Student: How can a binder cover exposed hydrocarbon while satisfying the charged and polar groups around it? That is the problem at this site on a PemK/MazF family toxin, from a type II toxin-antitoxin system of Lactobacillales.

The target is: MVYIPKQRDLVWIDFDPSKGKEIKKRRPALVISTNGYNRTTGFCIVSPITSNVVRSNPTYYTLNEELETKGQVAVAQIYTMDYSKEANRNIQYIEQLELEDFLMIQQIEIQIFGFKYM

The starting minibinder is: NILEKMKKEASKILDELKKADKSKPPNAGEIAEKYEKILKKVVKKLEKIEPKSKKDKQLKFDVALLLMMSLTAAENVIDDNQ

Tutor: The binder lays its third helix against target Leu99, Phe102, Leu103 and Ile110, and reaches the polar Gln7, Arg8, Asn35 and Gln106 nearby. All structures and changes in binding here come from computation, not measurement.

Student: Binder Val77, in helix 3, grazes target Leu99. What does valine 77 to tyrosine do?

Tutor: The modelled interaction gets much weaker, and no reliable pose emerges. There may be too little room for an aromatic ring.

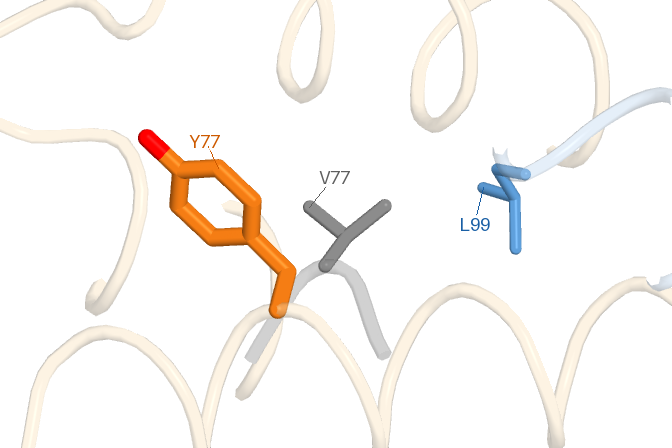
Valine 77 to tyrosine beside target Leu99, with the old side chain gray, the new one orange and target residues blue. Only one of the repeated predictions is pictured each time, with dashes for its possible hydrogen bonds; the text follows the consensus of the predictions, so the two can differ.

Student: In helix 1, Asp21 rests on target Leu99. What about aspartate 21 to glutamate?

Tutor: This is predicted to impair binding. The binder's placement becomes uncertain, but since the charge is unchanged, length presumably matters.

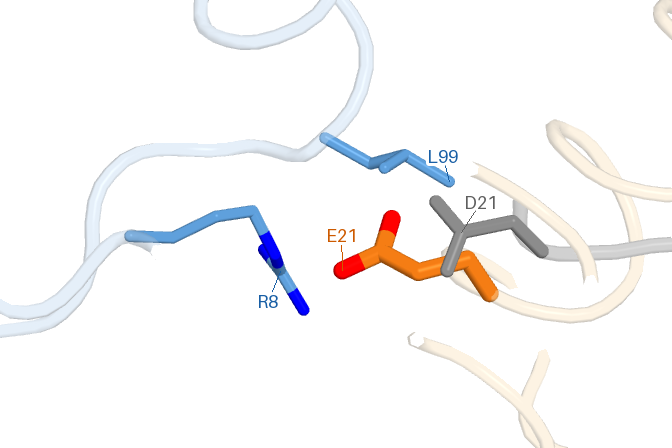
Aspartate 21 to glutamate, with target Arg8 and Leu99.

Student: And alanine 64 to arginine, where helix 3 just brushes target Met118?

Tutor: The modelled interaction weakens, with no trustworthy arrangement to inspect. A long, charged side chain may suit that nonpolar neighbour poorly.

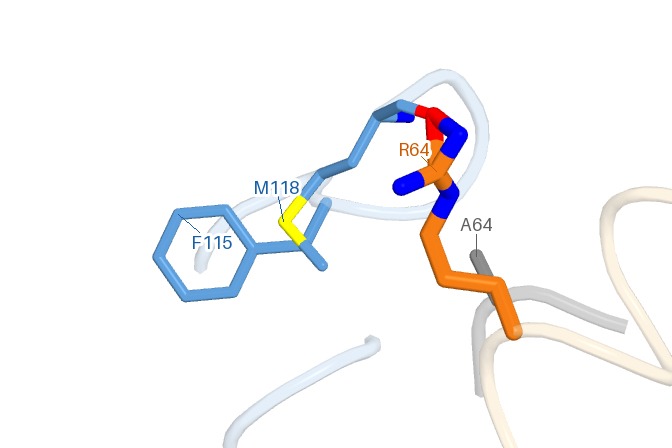
Alanine 64 to arginine near target Phe115 and Met118.

Student: Asn76, on helix 3, hydrogen-bonds to target Gln7 and Arg8 and lies against Arg8 and Leu99. How does asparagine 76 to tryptophan fare?

Tutor: Predicted binding is greatly impaired, and the pose is unresolved. A bulky indole probably cannot reproduce the small amide's hydrogen bonds.

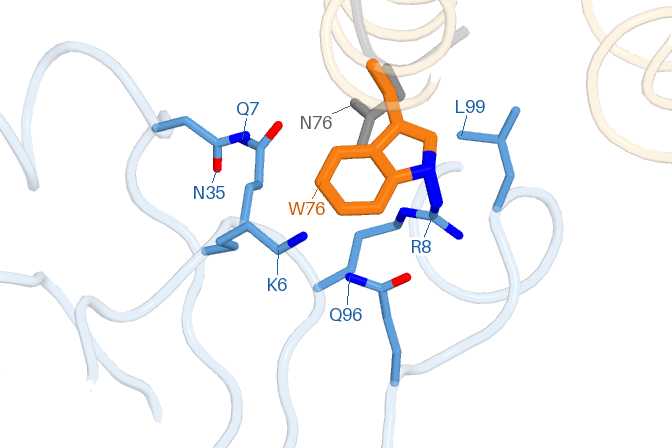
Asparagine 76 to tryptophan among target Gln7, Arg8, Asn35 and Leu99.

Student: Ser11, in helix 1, has no lasting target contact. What follows from serine 11 to glycine?

Tutor: Predicted binding is about the same, so serine stays. Glycine also makes no steady contact, which may explain the indifference.

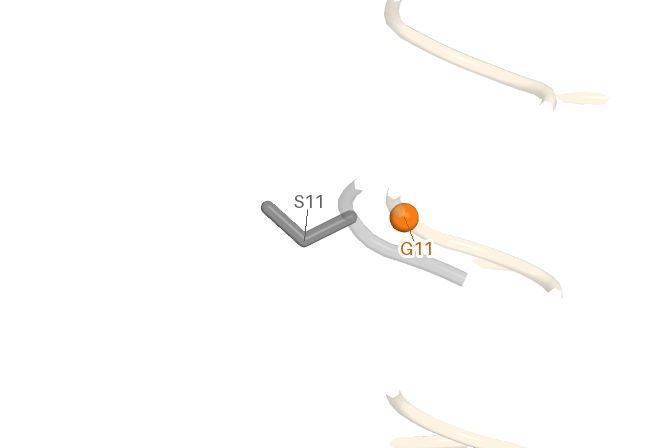
Serine 11 to glycine, with no target residue close enough to draw.

Student: Back at the light contact with target Leu99, what about valine 77 to proline?

Tutor: The modelled interaction becomes far weaker, without a dependable pose. Proline lacks a backbone amide hydrogen and likely disturbs helix 3.

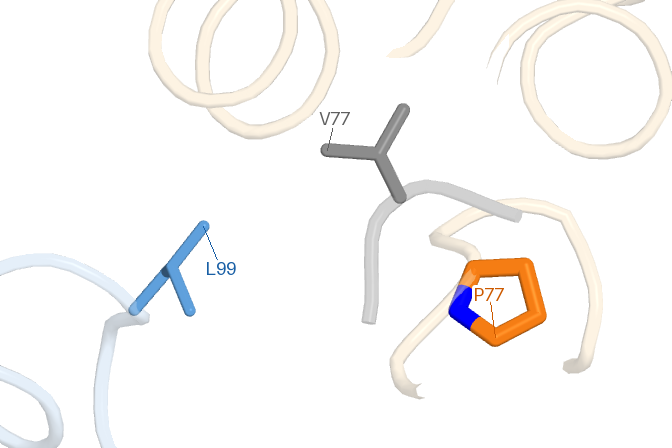
Valine 77 to proline beside target Leu99.

Student: Phe61, on helix 3, skims target Phe115. What does phenylalanine 61 to glutamate give?

Tutor: It is predicted to improve binding and enters the parent sequence. Glu61 lies against target Lys116, while binder Lys22 gains a salt bridge to target Glu100 and binder Ala73 meets target Leu99. A carboxylate may suit the nearby lysine better than an underused ring does, though no salt bridge appears between them.

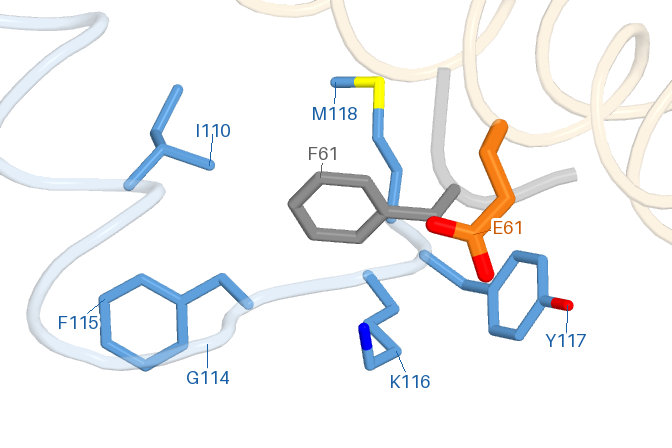
Phenylalanine 61 to glutamate near target Phe115, Lys116 and Tyr117.

Student: Val43, in helix 2, has no consistent target partner. What about valine 43 to tryptophan?

Tutor: The modelled interaction is essentially unchanged, and valine is retained. Tryptophan reaches target Tyr117, but that contact apparently adds little.

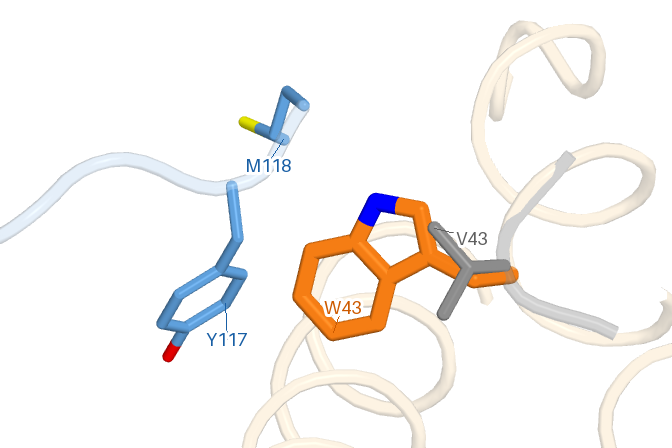
Valine 43 to tryptophan, with target Tyr117 and Met118.

Student: Leu14, in helix 1, only just reaches target Leu103. How does leucine 14 to arginine compare?

Tutor: It is predicted to impair binding severely. Arginine finds no stable target contact. Perhaps leucine supports the binder's own core, where a charge would be costly.

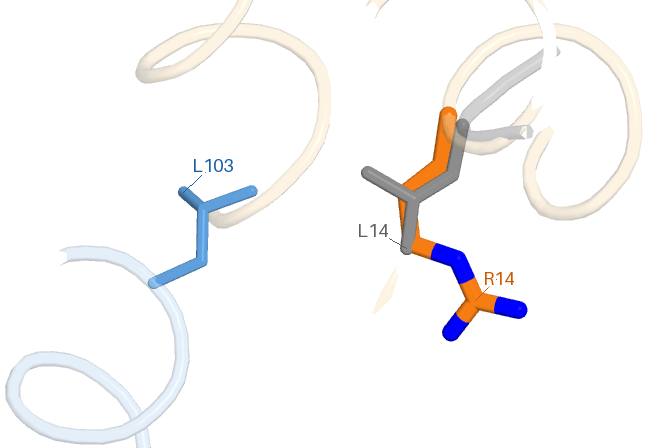
Leucine 14 to arginine near target Leu103.

Student: Met68, on helix 3, leans on target Ile110. What happens with methionine 68 to leucine?

Tutor: The modelled interaction gets weaker. Leucine still touches Ile110, but binder Leu65 loses target Gln107, suggesting that the altered shape shifts the local fit.

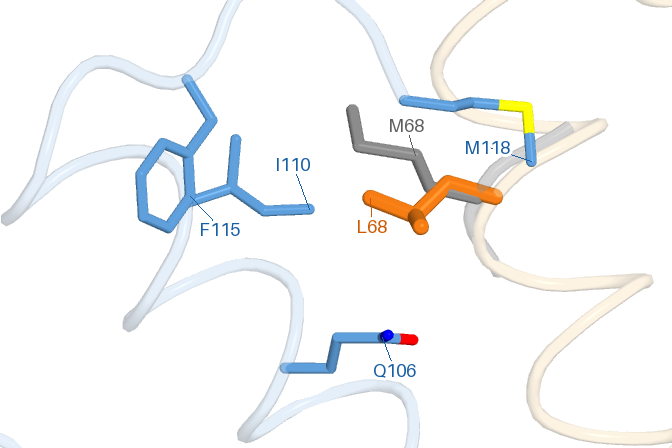
Methionine 68 to leucine, with target Gln106, Ile110 and Phe115.

Student: Lys18, in helix 1, contacts target Glu100 and Leu103, forming a salt bridge with the former. And lysine 18 to arginine?

Tutor: Predicted binding holds level, so the parent sequence stands. Arginine keeps the bridge but leaves Leu103, and the contacts of binder Lys22 with target Glu100 and binder Ala73 with target Leu99 disappear. The contacts do not explain why this costs so little.

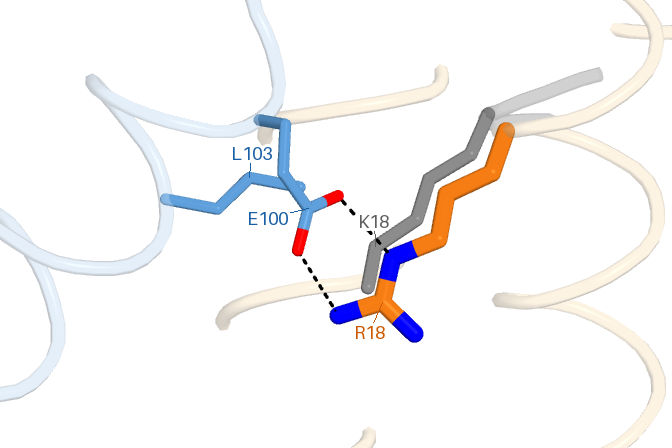
Lysine 18 to arginine beside target Glu100 and Leu103.

Student: Asp79, late in helix 3, hydrogen-bonds to target Asn35. What about aspartate 79 to methionine?

Tutor: That substitution weakens the modelled interaction. Methionine touches Asn35 without the hydrogen bond, and a new contact between binder Met68 and target Tyr117 seemingly fails to compensate.

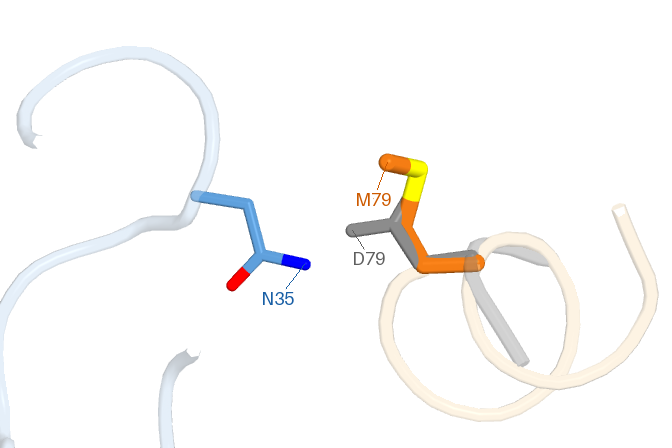
Aspartate 79 to methionine beside target Asn35.

Student: What does asparagine 76 to methionine do, where the amide bonds to target Gln7 and Arg8?

Tutor: It is predicted to impair binding. Methionine lies against target Gln7, Arg8, Leu99 and Phe102, but those hydrogen bonds vanish, as does the one from binder Asp79 to target Asn35. Among other shifts, target Arg8 gains a salt bridge with binder Asp21 but sits near the like charge of binder Lys24. Nonpolar contact seems a poor replacement for the polar network.

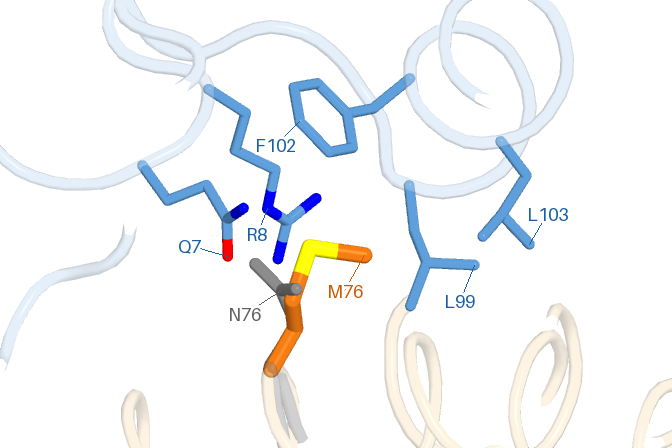
Asparagine 76 to methionine among target Gln7, Arg8, Leu99 and Phe102.

Student: Thr72, on helix 3, nestles against target Phe102, Leu103 and Gln106, hydrogen-bonding to the last. What about threonine 72 to lysine?

Tutor: The modelled interaction is much weaker. Lysine keeps only Gln106, without the hydrogen bond. Contacts rearrange elsewhere, with binder Leu65 and Met68 reaching target Tyr117 while binder Lys22 and Asp79 lose their polar links. This spot probably needs threonine's compact pairing of methyl and hydroxyl.

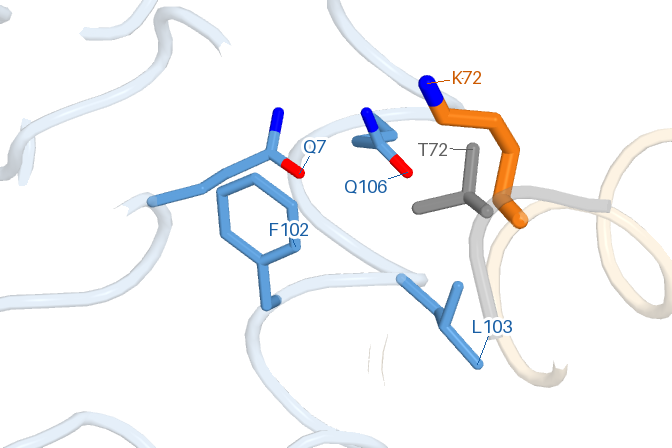
Threonine 72 to lysine, with target Phe102, Leu103 and Gln106.

Student: Returning to the contact with target Ile110, how does methionine 68 to phenylalanine fare?

Tutor: Predicted binding is impaired, although the ring touches both Ile110 and Gln106 on the target. Taken with the leucine variant, this suggests that methionine's flexible, unbranched shape matters.

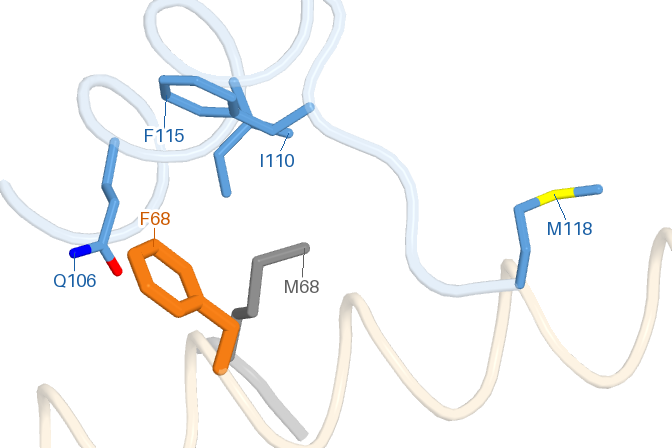
Methionine 68 to phenylalanine near target Gln106, Ile110 and Met118.

Student: And asparagine 76 to aspartate, at the hydrogen bonds to target Gln7 and Arg8?

Tutor: The modelled interaction weakens sharply, leaving no credible pose. Aspartate is similar in size, but its side chain cannot donate a hydrogen bond, and its charge may be costly to bury even beside arginine.

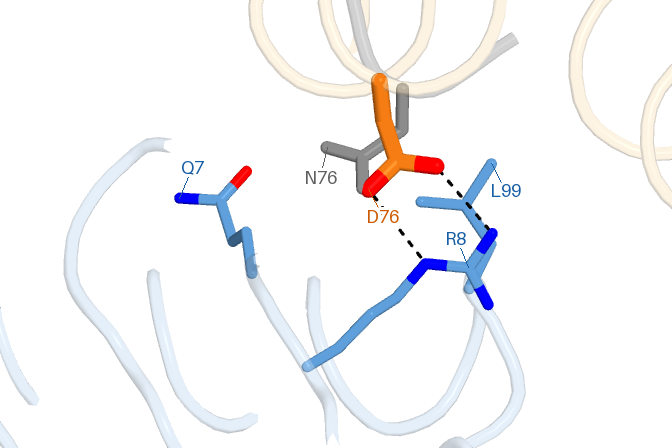
Asparagine 76 to aspartate, with target Gln7, Arg8 and Leu99.

Student: Ala73, on helix 3, sits against target Leu99 and Leu103. What does alanine 73 to glutamine do?

Tutor: This variant is predicted to impair binding greatly and cannot be placed reliably. A longer, polar side chain probably crowds the two leucines.

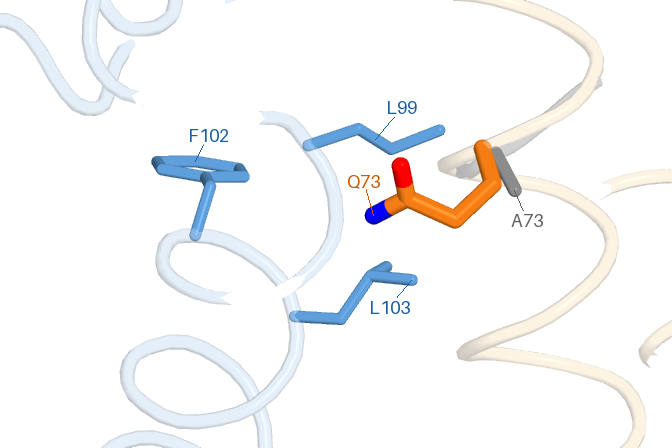
Alanine 73 to glutamine, laid onto the earlier design's pose, with target Leu99, Phe102 and Leu103.

Student: Binder Lys18 still bridges to target Glu100 and touches Leu103. What about lysine 18 to isoleucine?

Tutor: The modelled interaction gets stronger, and this variant becomes the parent sequence. Isoleucine touches both residues without a salt bridge. Its hydrocarbon may cover Leu103 better, while binder Lys22 still pairs with Glu100.

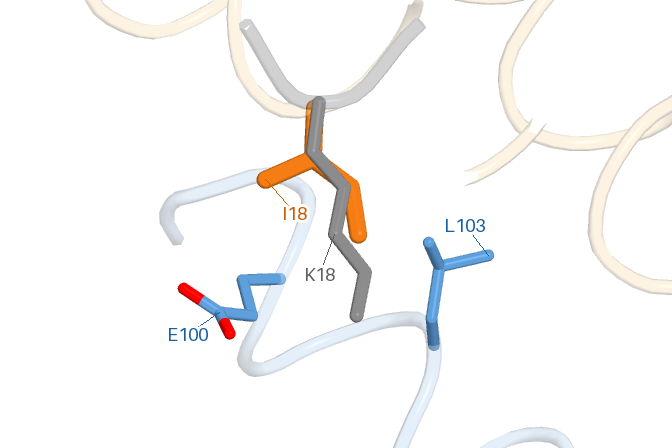
Lysine 18 to isoleucine beside target Glu100 and Leu103.

Student: On that parent sequence, what does alanine 73 to glutamate do at the contact with target Leu99 and Leu103?

Tutor: It is predicted to impair binding. Glutamate keeps Leu99 and forms a salt bridge with target Arg8, as does binder Asp21. However, it leaves Leu103, and binder Thr72 loses target Phe102, Leu103 and its hydrogen bond to Gln106. Those losses likely outweigh the gains.

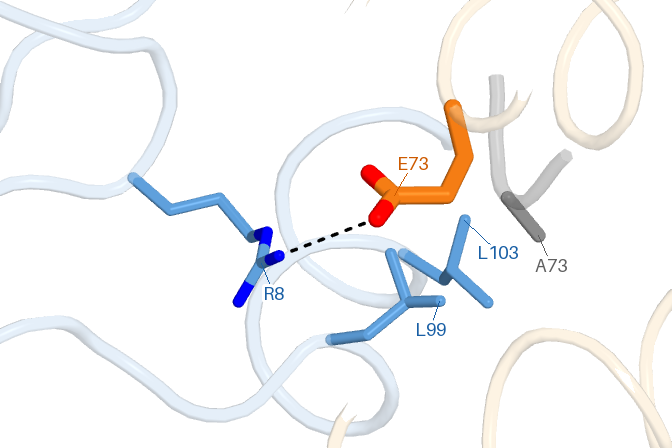
Alanine 73 to glutamate among target Arg8, Leu99 and Leu103.

Student: Which design comes out best overall?

Tutor: The one carrying phenylalanine 61 to glutamate and lysine 18 to isoleucine. Its modelled interaction is much stronger than the starting design's, though the interface is predicted with only moderate confidence.

Its sequence is: NILEKMKKEASKILDELIKADKSKPPNAGEIAEKYEKILKKVVKKLEKIEPKSKKDKQLKEDVALLLMMSLTAAENVIDDNQ

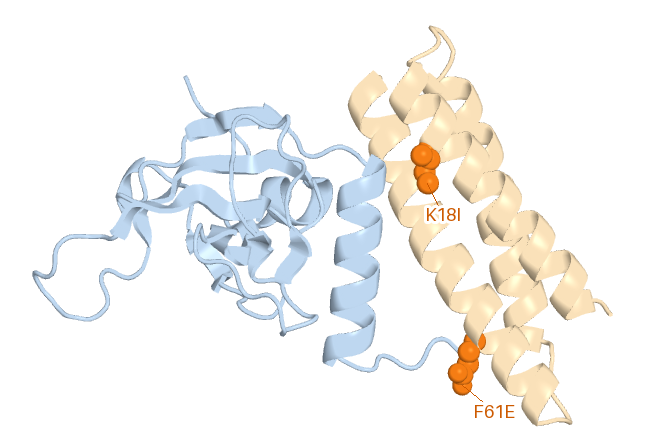
The final complex, with the target pale blue, the binder pale orange and the substituted Ile18 and Glu61 side chains as orange spheres.

Student: So what does this target want from a binder?

Tutor: The predictions favor a closely fitted helix 3. On the binder, that means a tiny Ala73 against target Leu99 and Leu103, Met69 on Leu103, and Leu65 and a flexible Met68 over target Ile110. Binder Thr72 supplies a compact hydrogen-bonding partner for target Gln106, and the neutral amide of binder Asn76 serves target Gln7 and Arg8. Binder Asp79 and Asp80 offer carboxylates to target Asn35 and Arg8, respectively.

Alongside these, the predictions favor hydrophobic Ile18, short Asp21 and positive Lys22 on binder helix 1. They also prefer glutamate to phenylalanine at binder position 61, although it has no steady contact in the final model. They argue against bulk at 72, 73 and 77, proline at 77, arginine at 14 or 64, and trading the hydrogen bonds at 76 or 79 for nonpolar contact.